Designing a minibinder against a Chloracidobacterium Rrf2 family protein

The target is an Rrf2 family protein, a putative transcriptional regulator from Chloracidobacterium.

Target sequence: MRITAQEEYGLRCLIQLARQPEGQGLTLKQIGEREGISTANAGKILWLLSNAGIVKSARGIKGGYMLARPADQITVSEVISVFEHADLEEHCKNFSGIQEVCVHNTDCGIRPVLQILNETVKQVLSRITLAQLVHHECEVSERLFQIQRPARSSAAMSV

Starting binder sequence: VRFLEGLSESERERLERFLMRVFRRIALRRVEREIDRLERDKLERSRGASGEEVRRAKDEYDDGVEERYERLGEAEDAFRALLQ

Computed backbone of the complex, before any changes:
């Protein structure tokens, strides 16, 4: 599975907000400048995140946007879900051949495999929080690697 | 306040989600058309203009975009309140 542009920039915009001091937000212009995207693109991304309850606007135009919940209570999975347009229905439309609807629409042996893949990815991403992404790359990598692994047997490894 | 009287709580919640989805789609499409218009105006003002006028045109565009998304959020809140 590939992360879309909206999912990538959605996470990047949220990381910018998470780095702000408590009670401080960023305007769409500031977010766009920091992430190298247009103010219009930032606006759509933040609006979608606001509809999902992940961000909130401060009162008035000059207040900007801030996280609606603490960064350690926002999962990567729920952020990805805000922008998820490439579900199985969208996938099947891309492989319908010459028909509007795939000939296997009602009975498909491949669809369950893709469903398992999607659910597995969502389960992994549901264990990763926004707060874990607000660090240098090497530290983020170490933290995420720990989340994916079962508890280590330290005695076995040392021998 | 409600569009259909006599609905169960479950039916009302489903209707509200549907109406919010329709409203959001229509409202966002309108905002995007307005932003396209703002962008065309910015580009027209910037053609052959001084660096100061180009910067002013961009600042006004950015302010316009911010205003439209704030108004969209306010309209969404008002519509949700109407459905209550």
């Amino acid at each position: 599975m590939r992360i879309t542009a909206q999912e990538e920039y959605g996470l990047r915009c949220l990381i910018q907000l998470a780095r702000q001091p408590e009670g401080q937000g960023l305007t769409l212009k500031q977010i766009g400048e920091r992430e190298g995207i247009s103010t219009a693109n930032a606006g759509k991304i933040l609006w979608l995140l606001s509809n999902a309850g992940i961000v909130k606007s401060a009162r008035g135009i000059k207040g900007g946007y801030m996280l609606a919940r603490p960064a350690d209570q926002i999962t990567v999975s729920e952020v990805i879900s805000v922008f998820e347009h490439a579900d199985l229905e969208e996938h099947c439309k891309n492989f319908s051949g010459i028909q509007e609807v795939c000939v296997h629409n009602t009975d498909c042996g491949i669809r369950p495999v893709l469903q398992i893949l999607n659910e597995t990815v969502k389960q992994v991403l549901s264990r990763i929080t926004l707060a874990q992404l607000v660090h240098h790359e090497c530290e983020v990598s170490e933290r995420l690697f720990q989340i994916q692994r079962p508890a280590r047997s330290s005695a076995a490894m040392s021998v | 306040v409600r569009f259909l009287e006599g609905l169960s709580e479950s039916e009302r919640e489903r209707l509200e989600r549907f109406l919010m989805r329709v409203f959001r789609r229509i409202a966002l499409r309108r905002v995007e058309r307005e932003i396209d218009r703002l962008e065309r105006d910015k580009l027209e003002r910037s053609r052959g203009a001084s660096g100061e006028e180009v910067r002013r045109a961009k600042d006004e565009y950015d302010d316009g975009v911010e205003e439209r998304y704030e108004r969209l959020g306010e309209a969404e809140d008002a519509f949700r309140a109407l459905l209550q």

All structures and binding outcomes here are inferred by computation rather than measured.

Q: After mutating Tyr69 to Leu and Glu70 to Pro, is the binder predicted to attach better than before?

A: No, far less well. In the starting binder's second helix, Tyr69 rests against target Leu28, Gly43, Lys44 and Trp47 and hydrogen-bonds to the Lys44 backbone, while Glu70 touches target Ile61. The variant cannot be reliably placed on the target. Losing the aromatic ring and putting proline in a helix could each do harm, but their effects cannot be separated.

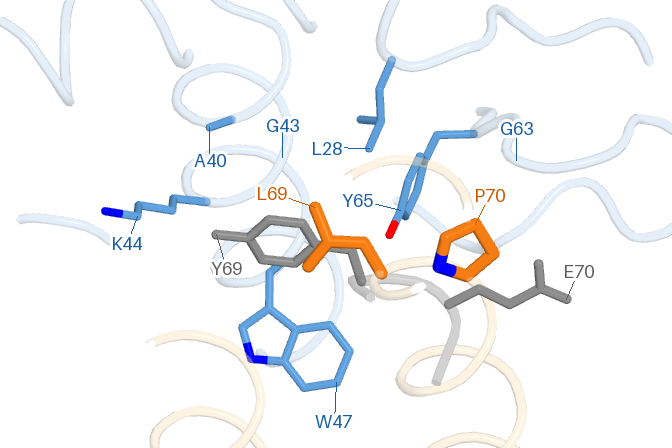
Tyr69 to Leu and Glu70 to Pro, with old side chains gray, new ones orange, and target residues including Leu28, Lys44 and Trp47 blue. Each close-up shows one of several predicted models, with close polar atoms joined by dashes; some don't hold up in repeat predictions, and the text doesn't count them.

Q: Does mutating binder Leu28 to Ala disrupt association with the target?

A: No, predicted association is about the same. This first-helix leucine leans on target Trp47, which alanine hardly reaches. Either that contact matters little, or new ones elsewhere compensate, such as a hydrogen bond from binder Arg24 to target Asn51. The starting design remains the parent sequence, which only an improvement replaces.

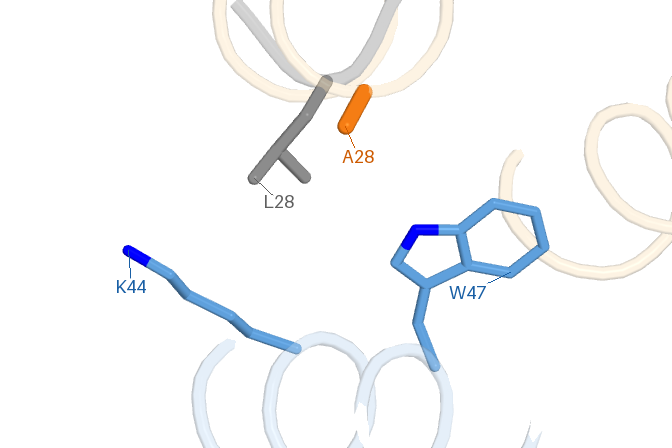
Binder Leu28 to Ala, beside target Lys44 and Trp47.

Q: Would Glu70 to Phe be a gain or a loss for binding?

A: A predicted gain, and this variant becomes the parent sequence. Where glutamate touches target Ile61, phenylalanine lies against target Ser57, Ala58 and Arg59, at the passage from a strand into a loop. A flat, nonpolar ring plausibly covers this surface better than a carboxylate. Binder Glu67 also gains a salt bridge to target Arg59.

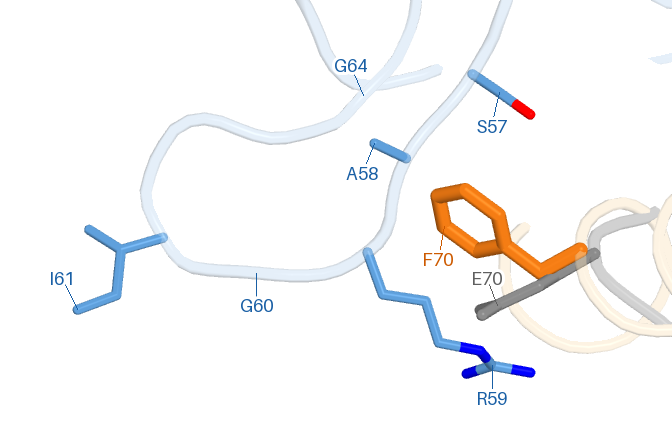
Glu70 to Phe, with target Ser57, Ala58, Arg59 and Ile61.

Q: Does the binder's Leu28 to Phe variant bind more tightly than the parent sequence?

A: No, modelled binding is essentially unchanged. The ring keeps the contact with target Trp47 and adds Lys44, but binder Glu32 and Glu67 lose their salt bridges to target Lys44 and Arg59. The gains and losses may cancel.

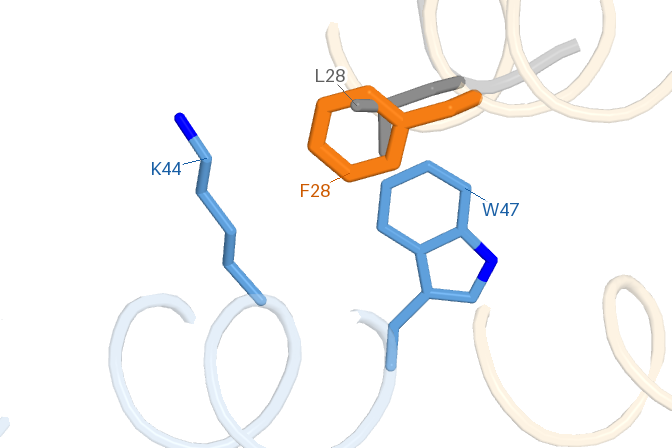
Binder Leu28 to Phe, beside target Lys44 and Trp47.

Q: Suppose a binder must at least equal the parent sequence. Does Glu76 to Gln clear that bar?

A: Yes, it is predicted to match it, though it is not carried forward. Both side chains lie against target Trp47, but the hydrogen bond moves from that tryptophan to target Asn51. This looks like an even exchange.

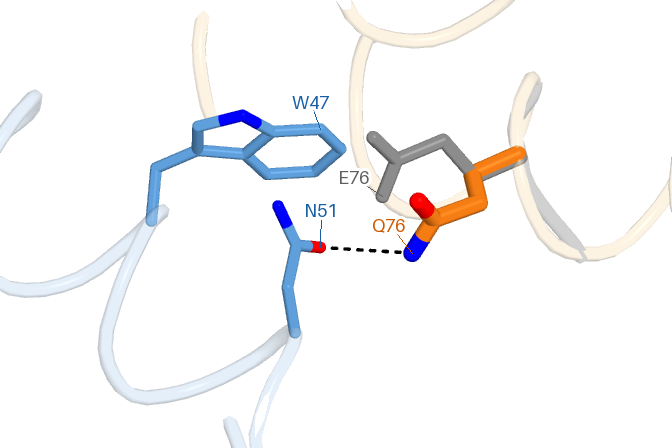
Glu76 to Gln, with target Trp47 and Asn51.

Q: After Val1 to Pro and Phe70 to Arg, does the binder attach better?

A: No, it is expected to attach less well. Binder position 1 has no lasting target contact either way. Arg70 gives up the ring's hold on target Ser57, Ala58 and Arg59, and binder Glu67 and Glu74 lose their salt bridges to that arginine. Lost packing and repulsion between positive charges are plausible causes, although two mutations are in play.

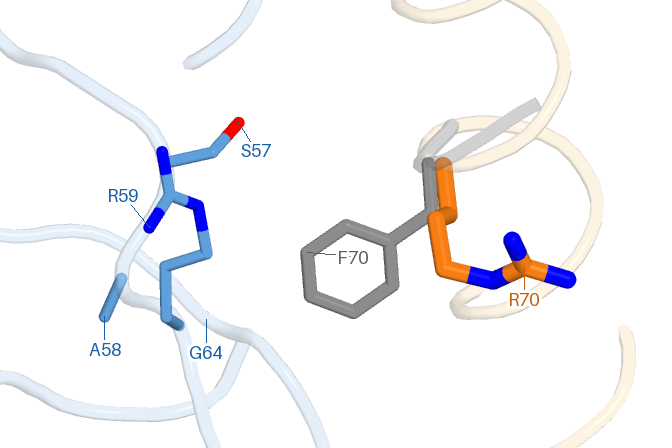
Phe70 to Arg, with target Ser57, Ala58 and Arg59.

Q: Do Glu67 to Trp and Glu76 to Thr together disrupt association?

A: No, computed association is largely unaffected. Trp67 trades the salt bridge with target Arg59 for contact with target Ile61. The shorter Thr76 still hydrogen-bonds to target Trp47 but no longer nestles against it. The new tryptophan contact may offset these losses, and the Glu67 bridge appears replaceable.

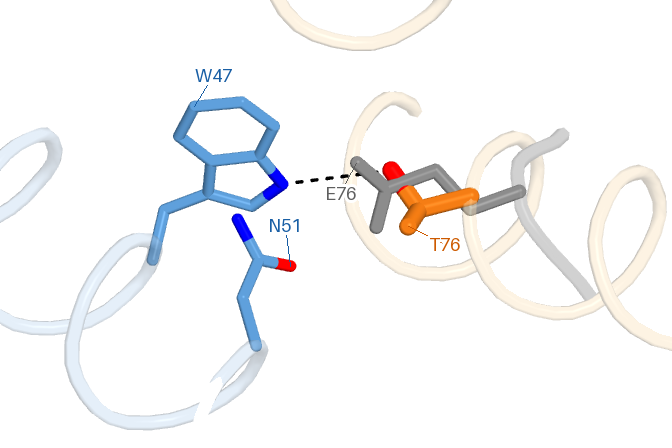
Glu76 to Thr, with target Trp47 and Asn51.

Q: Would Phe70 to Met be a gain or a loss?

A: A loss for predicted binding. Methionine finds no stable contact in place of the ring's packing against target Ser57, Ala58 and Arg59, and binder Glu67 loses its salt bridge. With glutamate, arginine and methionine all behind phenylalanine, this patch seems to prefer a rigid aromatic face to a flexible chain, even a hydrophobic one.

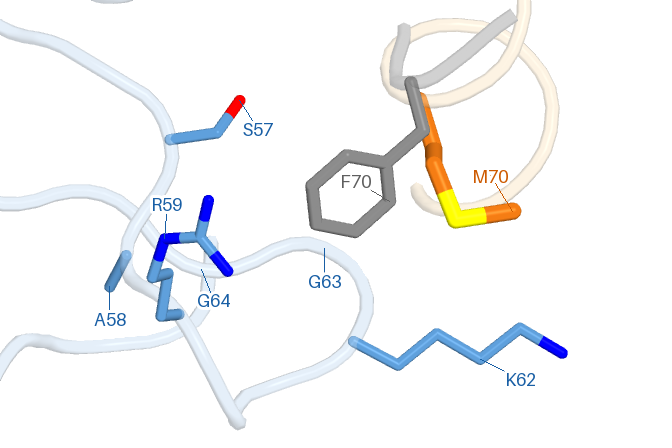
Phe70 to Met, with target residues including Ser57, Ala58 and Arg59.

Q: With Arg24 to Trp and Leu28 to Trp, does the binder hold more tightly than the parent sequence?

A: No, predicted binding is far weaker. Trp24 touches target Trp47 and Asn51 as arginine does, and Trp28 reaches target Lys44 as well as Trp47, so the local contacts do not explain the drop. On the other helix, binder Glu66 loses its contact with target Thr27 and shifts its backbone hydrogen bond from target Leu28 to Lys29. Two bulky rings may disturb how the binder sits, but neither can be singled out.

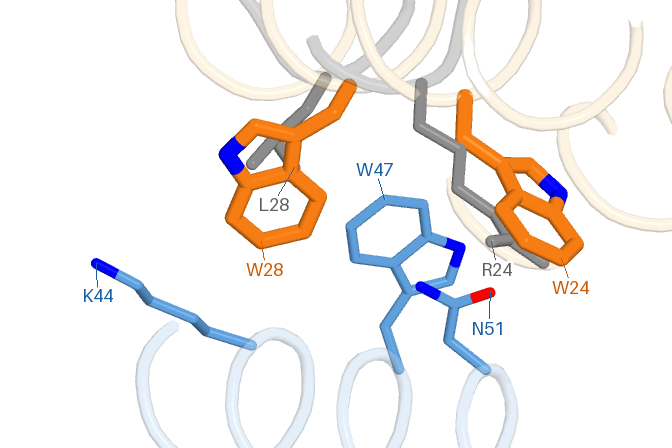
Binder Arg24 to Trp and Leu28 to Trp, with target Lys44, Trp47 and Asn51.

Q: If the parent sequence sets the bar, does Glu32 to Asp clear it?

A: No, it is predicted to fall short. From the first helix, Glu32 forms a salt bridge with target Lys44, whereas aspartate makes no persistent contact. The charge is the same but the chain is one methylene shorter, so reach is the likely problem.

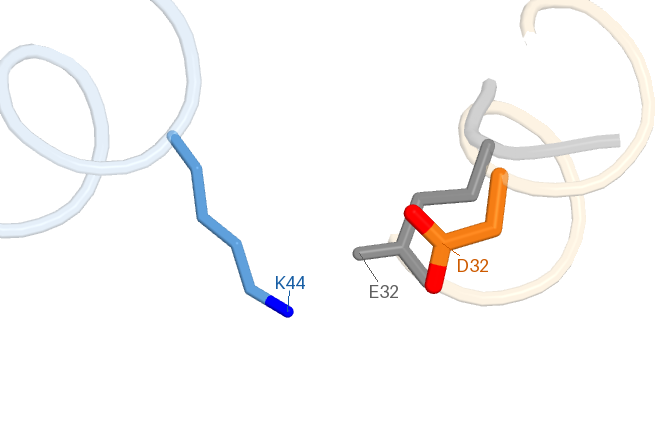
Glu32 to Asp, with target Lys44.

Q: After Gly73 to His and Glu76 to Gln, does the binder attach better?

A: Yes, it attaches better in the prediction, and both mutations join Phe70 in the parent sequence. Gly73 has no lasting contact, but histidine fits against target Trp47, Ser57 and Tyr65 and hydrogen-bonds to that tyrosine. Gln76 again moves its hydrogen bond from target Trp47 to Asn51. Since Glu76 to Gln alone is neutral, the gain probably comes from histidine filling vacant space with a polar ring, though the two may cooperate.

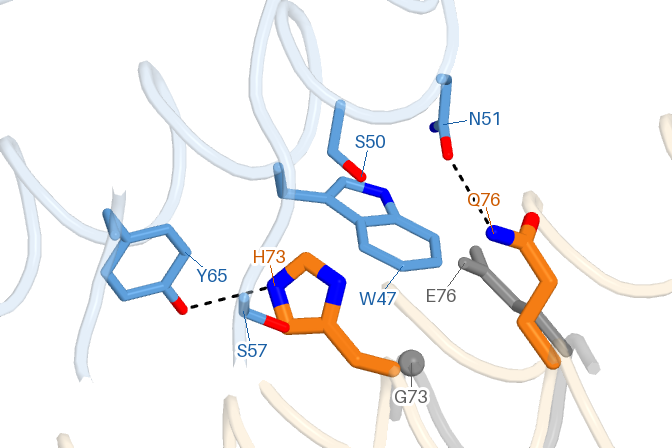
Gly73 to His and Glu76 to Gln, with target Trp47, Asn51, Ser57 and Tyr65.

Q: Do Arg2 to Gly and Arg71 to Glu disrupt association?

A: No, modelled association stays about the same. Binder position 2, in a loop, does not engage the target in either form. Position 71 only grazes target Arg59 with either charge, which may be why the reversal brings no benefit.

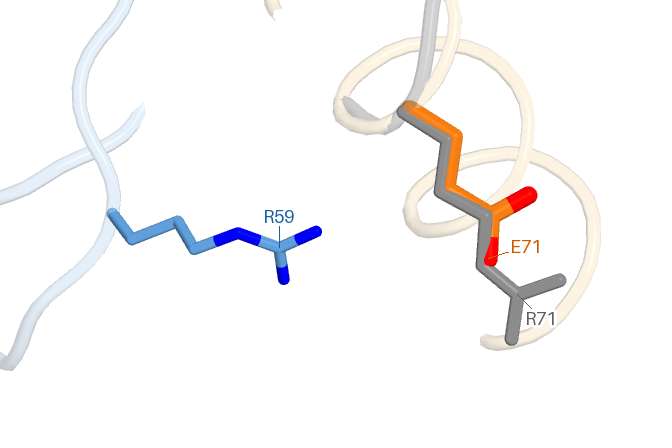
Arg71 to Glu, with target Arg59.

Q: Would Arg71 to Asn be a gain or a loss?

A: Neither one, by prediction. Asparagine turns a glancing contact with target Arg59 into a hydrogen bond. Such bonds compete with water, so this one may add little.

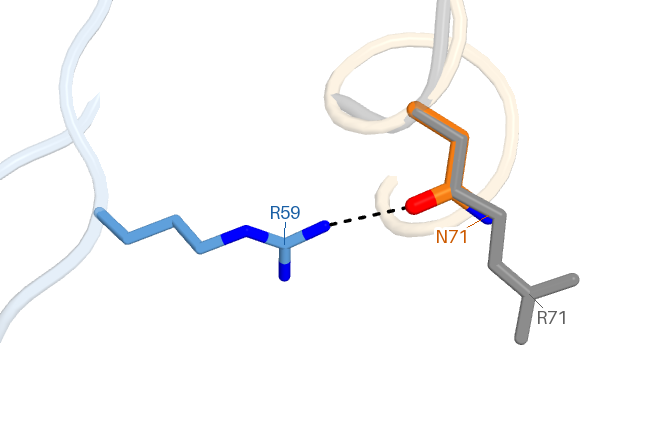
Arg71 to Asn, with target Arg59.

Q: Does the Val1 to Pro variant bind more tightly than the parent sequence?

A: No, computed binding is essentially unchanged. Neither residue settles against the target. This supports blaming Phe70 to Arg for the earlier paired loss, although the parent sequence now differs.

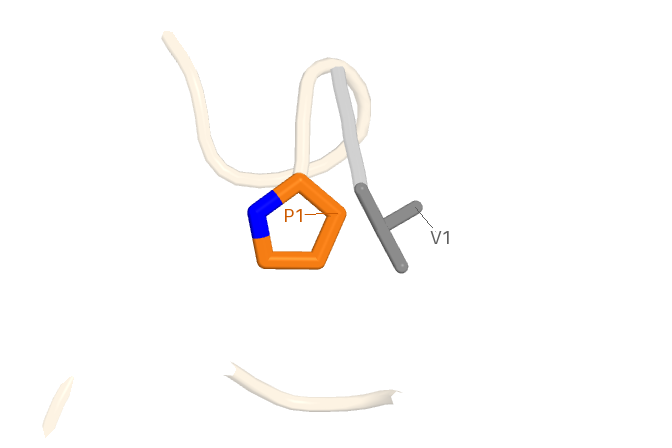
Val1 to Pro, with no target residue near enough to draw.

Q: Is the binder with Leu28 to Ile and Gln76 to Lys at least as good as the parent sequence?

A: Yes, it is expected to match it. Ile28 keeps target Trp47 and adds Lys44. Lys76 preserves glutamine's contacts with target Trp47 and Asn51 and adds a hydrogen bond to target Ser50. The extra contacts bring no clear benefit, suggesting that both binder positions are tolerant.

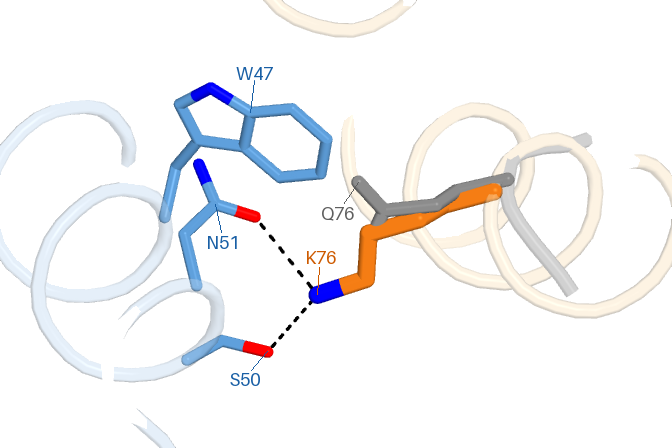
Gln76 to Lys, with target Trp47, Ser50 and Asn51.

Q: After Glu66 to Tyr, does the binder attach better?

A: No, it is predicted to attach less well. Glu66 sits against target Thr27 and Leu28 and hydrogen-bonds to the latter's backbone. Tyrosine instead touches target Gly63, while binder Tyr69 and Phe70 lose contact with target Leu28 and Ala58, respectively. Carboxylates suit exposed backbone amides, so the ring probably removes an anchor and unsettles its neighbors.

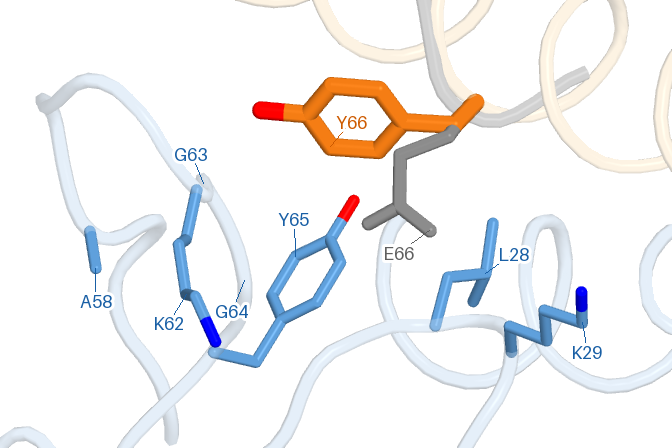
Glu66 to Tyr, with target residues including Leu28, Ala58 and Gly63.

The best design carries Glu70 to Phe, Gly73 to His and Glu76 to Gln, and is predicted to bind far better than the start.

Final binder sequence: VRFLEGLSESERERLERFLMRVFRRIALRRVEREIDRLERDKLERSRGASGEEVRRAKDEYDDGVEERYFRLHEAQDAFRALLQ

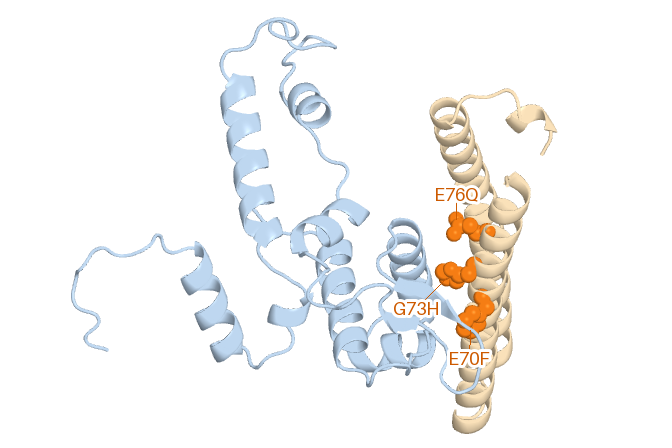
The final complex, with the target pale blue, the binder pale orange and the side chains that differ from the start as orange spheres.

Against this target, the predictions favor a cluster of rings on the binder's second helix: Phe70 against target Ala58 and Arg59, His73 against target Trp47, Ser57 and Tyr65, and probably Tyr69, never mutated alone, against target Leu28, Lys44 and Trp47. They also favor glutamate at binder position 32, long enough to reach target Lys44, and at 66, bonded to the target backbone. Binder Asp59, Asp62 and Val65 meet the target around Lys29 and Thr39, but their importance is untested.

Binder positions 28, 71 and 76 accept several side chains, and extra contacts there earn little. The predictions argue against flexible replacements for Phe70, a shorter acid at 32, tyrosine at 66, and especially paired tryptophans at 24 and 28 or leucine at 69 combined with proline at 70.